Residue replacements in a minibinder against an Escherichia glycoside hydrolase

A tryptophan on one of the target's helices stands out in this binding site, amid aliphatic, aromatic and charged side chains. The target is a glycoside hydrolase family protein from Escherichia, and the binder is a 71-residue minibinder. However plausible, the structures and binding effects described here are computed, not measured.

Target sequence: MNKNLRITKVVKNINLVSGTFRYGRFHIYKDHLGNPTIGYGHLVLPGESFPCGLTEEEADKLLAKDIAIAQKGVKSLKIDLPDGWNEFLIIMVFQLGLAGVKKFKNMLQALKDKNYPVAVAECKNSLWYRSDT

Starting binder: DEEYEEVEEAVKRVVEKYRQELKRRGFKFDEKGRLESDEDPEPRDEFFKSPEGRRIWLEMLAAATLALVLN

Co-folded model of the target and the binder:
């Protein structure tokens, strides 16, 4: 319960600067890869439609569903994680998808080895320098 | 509780750094810090797809999320 609340607040803060909001509602925008997105970073799935956008309450409910899905994705990795790293991976799965997070092989191996300083270093190398490509 | 608030504040500081960068580039935000948009989203969407916009977004994402695991 408290872990999902913290994750929710972090994701909401991150997405305040990248979303679109006007006239009391979130509206569809394109993320940095060109994918249709709405609310607090919800990827618009095939068959979904948001013709009137989303209220904050609707966006909150959608975010909770997306975080629950990401949490299941992290659990499927079967890595014994401290709470902070568990939350980190949940957010990364929400943002990048499970397949995207699986590409961070060196980071994930370091986490499996409980080598957290190396995991931080590999994360920094992957996330920050990949922005160029 | 105290650890929870410290992480949230660290995330807010990181996000505010990048909000200021976007403000310098002409983006506007409401009183709750949300990015305001015109009815035409194309200029915003084109910026965030550009290498510069992608870098800003990914750097912010990495820095804010790493706050959860840094001592």
């Amino acid at each position: 319960m408290n872990k999902n609340l913290r994750i929710t607040k972090v994701v909401k803060n991150i997405n305040l600067v990248s979303g679109t909001f006007r006239y009391g509602r979130f509206h569809i925008y394109k993320d940095h890869l060109g994918n249709p997105t709405i609310g607090y970073g919800h990827l618009v799935l095939p068959g979904e439609s948001f013709p009137c956008g989303l209220t904050e309450e609707e966006a909150d409910k959608l975010l909770a569903k997306d975080i629950a899905i990401a949490q299941k994705g992290v659990k499927s990795l079967k890595i014994d994680l401290p709470d902070g790293w568990n939350e980190f991976l949940i957010i990364m799965v929400f943002q990048l998808g499970l397949a995207g997070v699986k590409k961070f092989k060196n980071m994930l191996q370091a986490l499996k080895d409980k080598n957290y300083p190396v995991a931080v270093a590999e994360c920094k190398n992957s996330l920050w320098y990949r922005s160029d490509t | 509780d105290e650890e929870y608030e410290e992480v949230e504040e660290a995330v807010k500081r990181v996000v505010e750094k990048y909000r200021q960068e976007l403000k310098r580039r002409g983006f506007k935000f409401d009183e709750k810090g949300r990015l305001e948009s015109d009815e035409d989203p194309e200029p915003r969407d084109e910026f965030f797809k550009s290498p510069e916009g992608r870098r800003i977004w990914l750097e912010m994402l990495a820095a804010a999320t790493l706050a959860l695991v840094l001592n």

Each candidate makes replacements in the parent, the best binder so far, which is initially the starting design.

What does L35Y+L68R do?

Prediction: It destabilizes the complex. In the binder's loop, Tyr35 keeps leucine's backbone hydrogen bonds but trades target Val17, Ser18 and Gly19 for Thr20. On helix 3, Arg68 adds a salt bridge to target Glu87, which may not offset the lost packing.

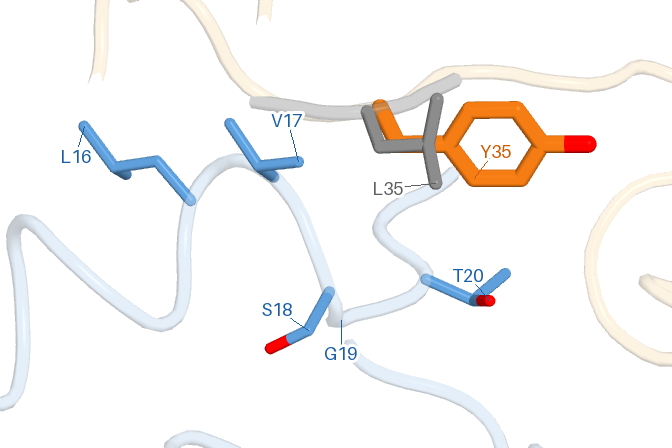
L35Y near target Leu16 through Thr20, with the old side chain gray, the new one orange and target residues blue. Throughout, dashed lines are the polar contacts of just the one model drawn; some don't hold up in repeat predictions, and the text doesn't count them.

How does A62V+A64L fare?

Prediction: Computed affinity falls sharply. On binder helix 3, position 62 shifts from target Trp128 to Leu127, while position 64 stays against target Ile14. Valine's low helix propensity or crowding by leucine could be responsible, but the contacts do not settle it.

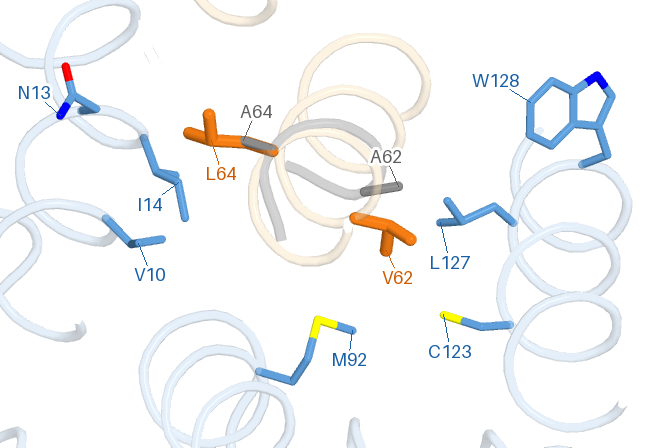
A62V+A64L with target Ile14, Leu127 and Trp128.

What follows from R44P+T65F?

Prediction: The complex is strongly destabilized, and the binder cannot be placed reliably. In the parent, Arg44 hydrogen-bonds to the target backbone at Ser18 and Lys30, and Thr65 nestles against target Phe88, Ile91 and Met92. Proline cannot donate those bonds, and phenylalanine may be too bulky.

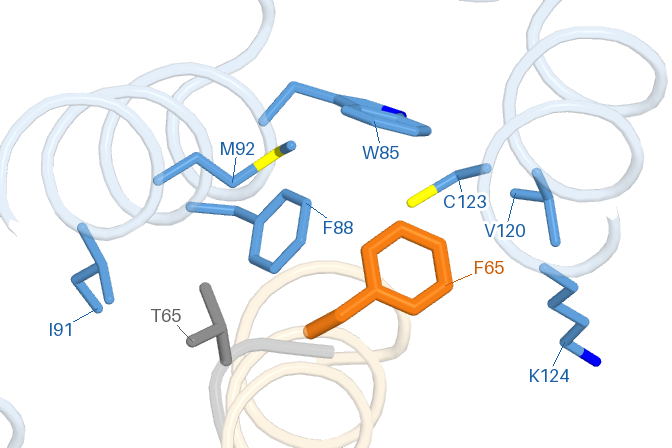
T65F among target Phe88, Ile91 and Met92.

How does R34E+S37P affect binding?

Prediction: Modelled affinity falls steeply. The binder's loop loses the salt bridge from Arg34 to target Glu56, along with hydrogen bonds from Ser37 and the Asp38 backbone to target Arg22. Glutamate may repel Glu56, while proline removes a hydroxyl and constrains the loop.

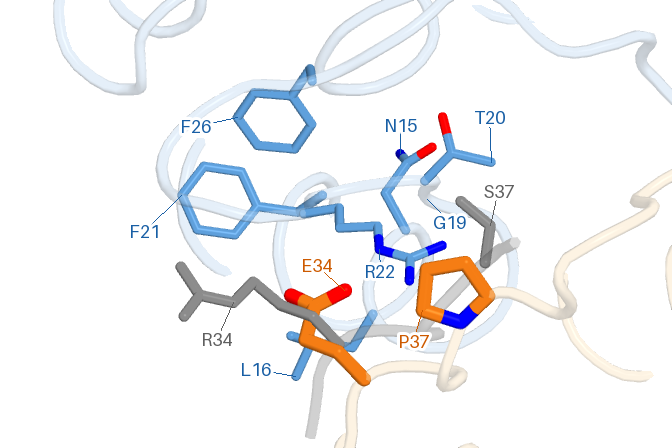
R34E+S37P beside target Leu16, Phe21 and Arg22.

What happens with D30Y+L35K?

Prediction: This candidate greatly destabilizes the complex, leaving no dependable binding arrangement. Binder Asp30 only grazes target Phe21 in the parent, whereas Leu35 lies along target Val17 through Gly19. A charge may be unwelcome in that snug spot, though the tyrosine could also contribute.

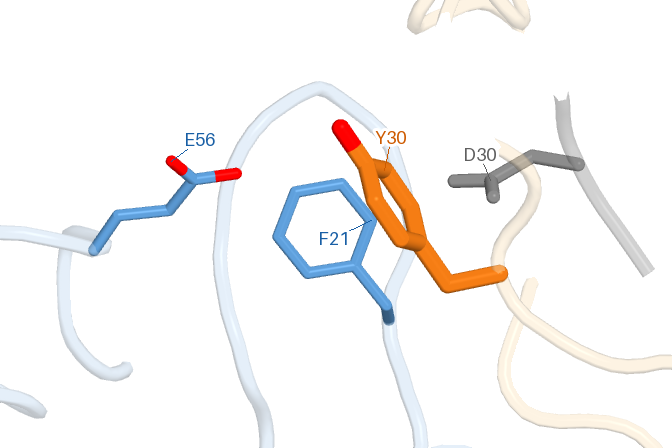
D30Y laid onto the parent's pose, near target Phe21 and Glu56.

What is the effect of V7E+A62W?

Prediction: Expected affinity is essentially unchanged. Glu7 on binder helix 1 forms a salt bridge with target Arg6, and binder Trp62 reaches a hydrophobic pocket including target Phe88, Phe104 and Cys123. Binder Val69 loses target Phe88, so gains and losses may cancel. The parent stays.

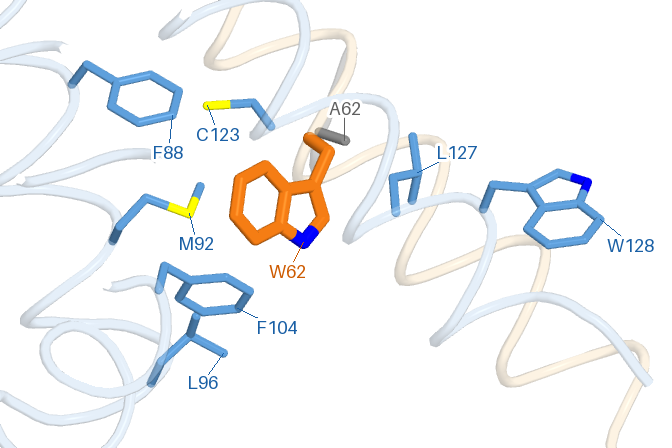
A62W among target Phe88, Met92, Phe104 and Cys123.

How does K49L+L66V compare?

Prediction: It strongly destabilizes the complex. Binder position 49 moves from target Gly34 to Leu33. The shorter Val66 on helix 3 scarcely reaches target Phe88, Cys123 and Lys124, which leucine contacts, suggesting that length matters there.

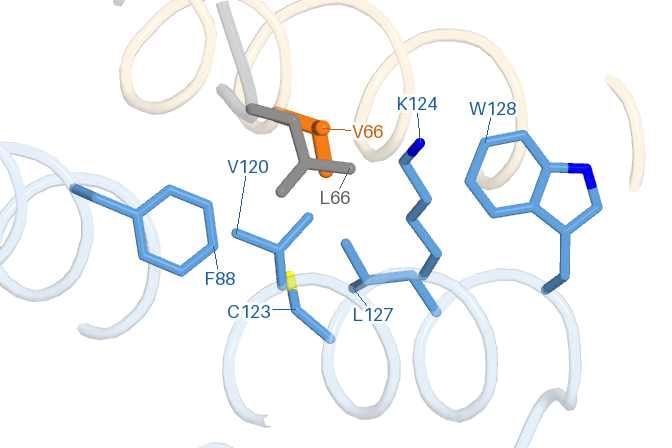
L66V facing target Phe88, Cys123 and Lys124.

What comes of R44L+W57N?

Prediction: Computed affinity falls. Binder Leu44 cannot make arginine's hydrogen bonds to the target backbone. Binder Asn57 keeps a hydrogen bond to target His32 but gives up tryptophan's broad contact with target Ile14, Ser18 and His32. Either loss could matter.

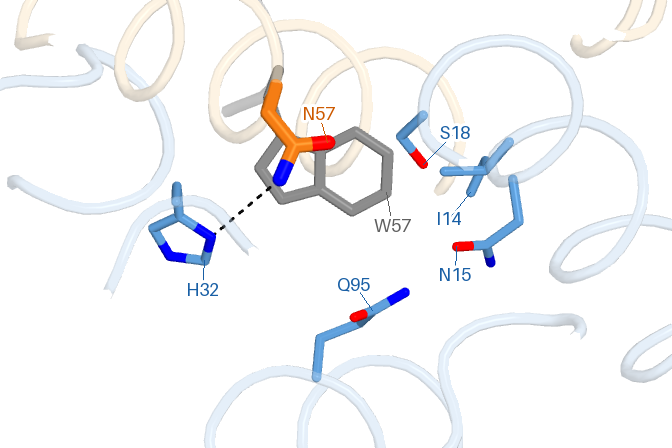
W57N near target Ile14, Ser18 and His32.

Does Y4D+L58G alter binding?

Prediction: Modelled affinity holds about level, and the parent is retained. Binder Asp4 stays against target Arg6 and adds a salt bridge, while Gly58 forfeits leucine's contact with target His32. That contact may be dispensable, or the bridge may compensate.

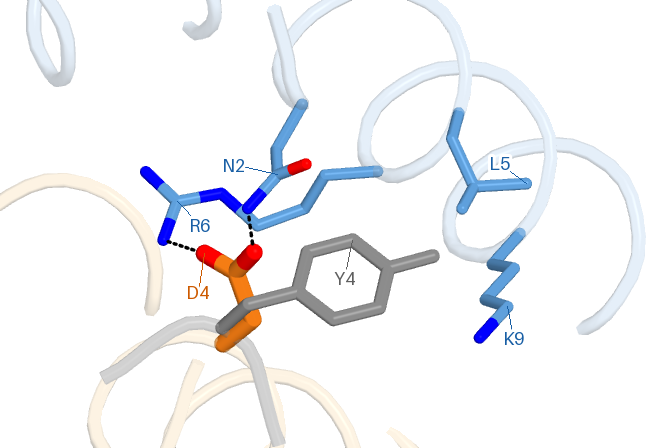
Y4D beside target Leu5, Arg6 and Lys9.

What about E3M+E39L?

Prediction: The complex is about as stable as before, so neither replacement is kept. Binder position 3 still only brushes target Arg6, and Leu39 rests against target Arg22 as glutamate does. Neither glutamate forms a salt bridge with the target in this parent, which may explain the tolerance.

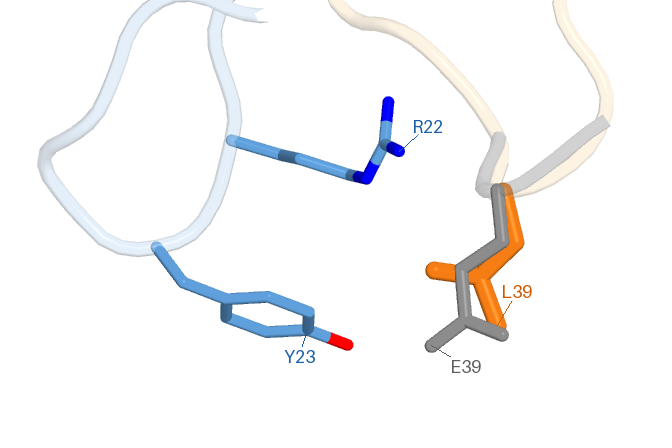
E39L with target Arg22 and Tyr23.

Where does F29E+F48M lead?

Prediction: Expected affinity falls greatly, with no trustworthy placement of the binder. The parent's loop residue Phe29 covers target Val17, a nonpolar partner ill suited to glutamate. Phe48 on helix 2 hardly meets the target, though either ring might support the binder's own fold.

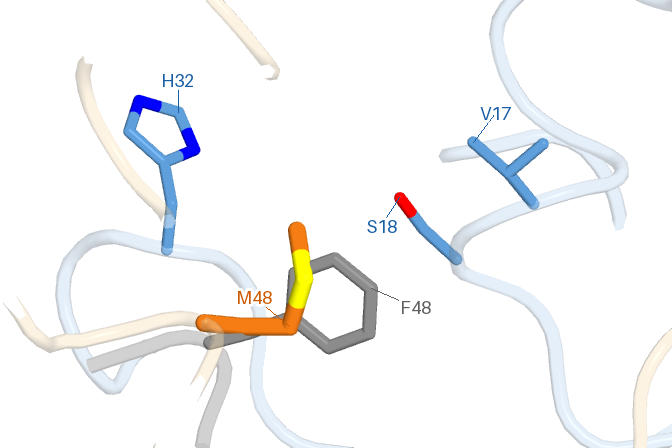
F48M near target Val17, Ser18 and His32.

What does Y4T+A62L do?

Prediction: It strongly stabilizes the complex, and this candidate becomes the parent. Where alanine touches target Trp128, binder Leu62 reaches target Phe88, Cys123, Lys124 and Leu127. Binder Thr4 adds target Leu5 and Lys9 to tyrosine's Arg6 contact, and binder Glu3 gains a salt bridge to Arg6. Leucine plausibly fits the pocket better than valine or tryptophan, but no candidate isolates its effect.

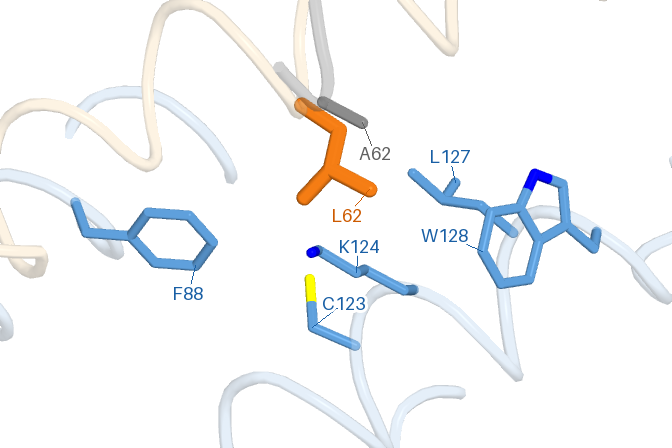
A62L among target Phe88, Cys123, Lys124, Leu127 and Trp128.

How does L35S+M60F fare?

Prediction: Computed affinity falls a long way. Binder Ser35 gains a hydrogen bond to the target's Gly19 backbone but loses target Val17, while Phe60 on helix 3 adds target Ile14. As with tyrosine and lysine at position 35, losing leucine's fit is a possible cause.

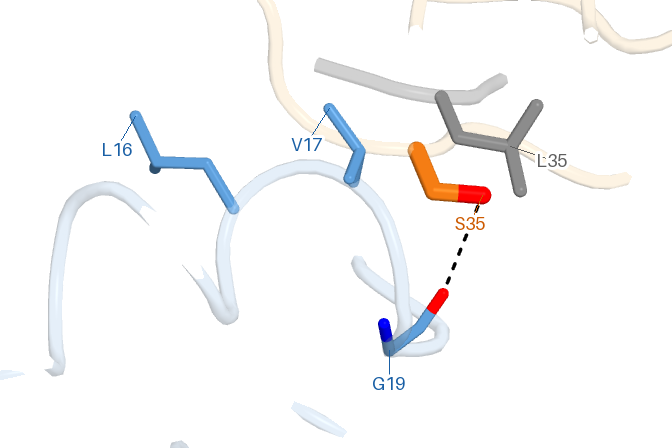
L35S beside target Leu16, Val17 and Gly19.

What happens with V15S+R44W?

Prediction: The pair severely destabilizes the complex. Binder Ser15 exchanges packing against target Asn13 and Val17 for a hydrogen bond to Asn13's backbone. Trp44 on helix 2 merely skims the target and, like leucine there, misses arginine's hydrogen bonds, probably at a cost.

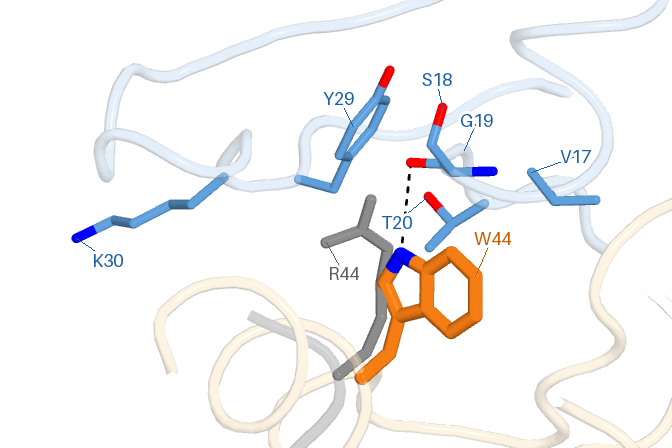
R44W near target Ser18, Tyr29 and Lys30.

How does E3R+L58R affect binding?

Prediction: Modelled affinity rises, and both replacements pass into the parent. Binder Arg58 leaves target His32 for a salt bridge with target Asp132 and hydrogen bonds to Ser131 and the Trp128 backbone. Binder Arg3 loses the bridge to target Arg6, so the gain more likely comes from Arg58, although neither is tested alone.

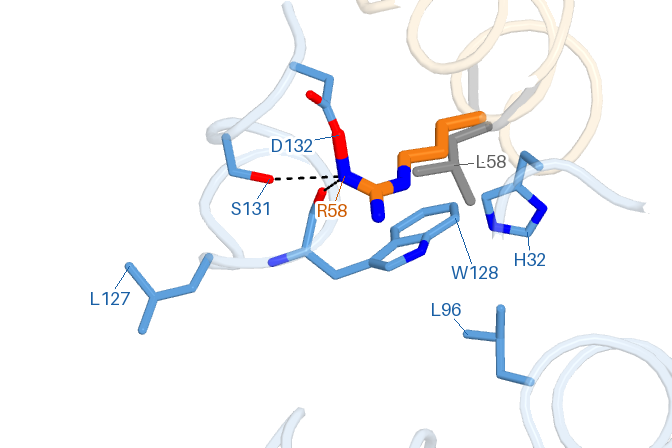
L58R with target His32, Trp128, Ser131 and Asp132.

What follows from K12L+R55K?

Prediction: It destabilizes the complex. Before and after, binder position 12 only grazes target Asn13, and binder position 55 has no lasting target partner. The contacts do not explain this result.

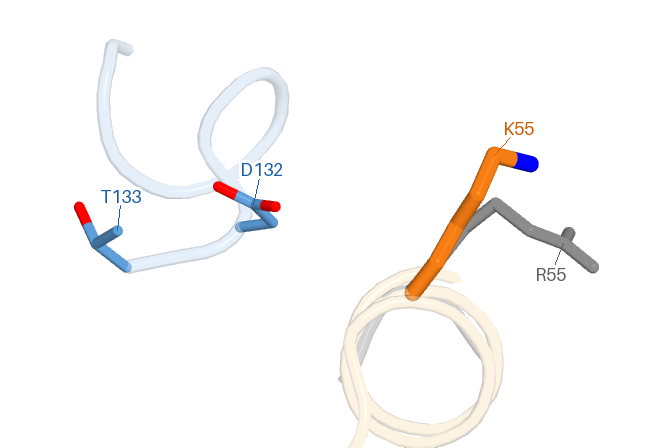
R55K near target Asp132 and Thr133.

The best design overall carries E3R+Y4T+L58R+A62L, with a confidently modelled interface and predicted affinity far above that of the start.

Final binder: DERTEEVEEAVKRVVEKYRQELKRRGFKFDEKGRLESDEDPEPRDEFFKSPEGRRIWREMLLAATLALVLN

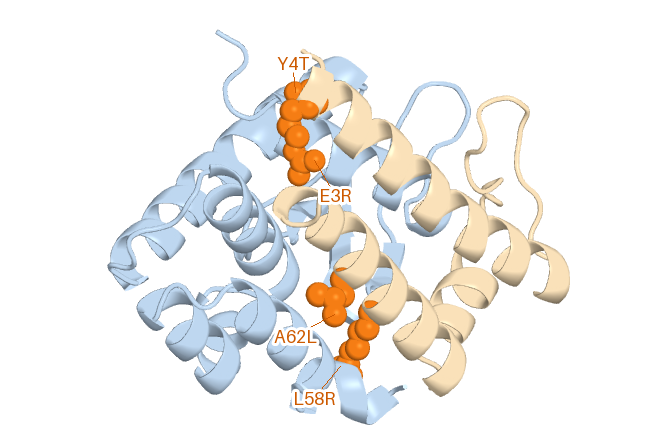
The final complex, with the target pale blue, the binder pale orange and E3R+Y4T+L58R+A62L as orange spheres.

The predictions favor a binder whose helix 3 sets leucines at 62 and 66 against the hydrophobic patch around target Phe88, with small residues at 64 and 65, tryptophan at 57, and arginine at 58 reaching target Asp132. They also favor nonpolar binder residues Val15, Phe29 and Leu35 around target Val17. Polar anchoring comes from binder Arg34 to target Glu56, Ser37 to target Arg22, and Arg44 to the target backbone. Threonine suits binder position 4, though the amino-terminal end appears fairly tolerant.

Because replacements come in pairs, these individual preferences remain inferences. On that footing, the predictions argue against replacing the binder's Leu35 or Arg44, shortening Leu66, enlarging positions 64 and 65, reversing the charge at 34, or making the nonpolar cluster around target Val17 polar.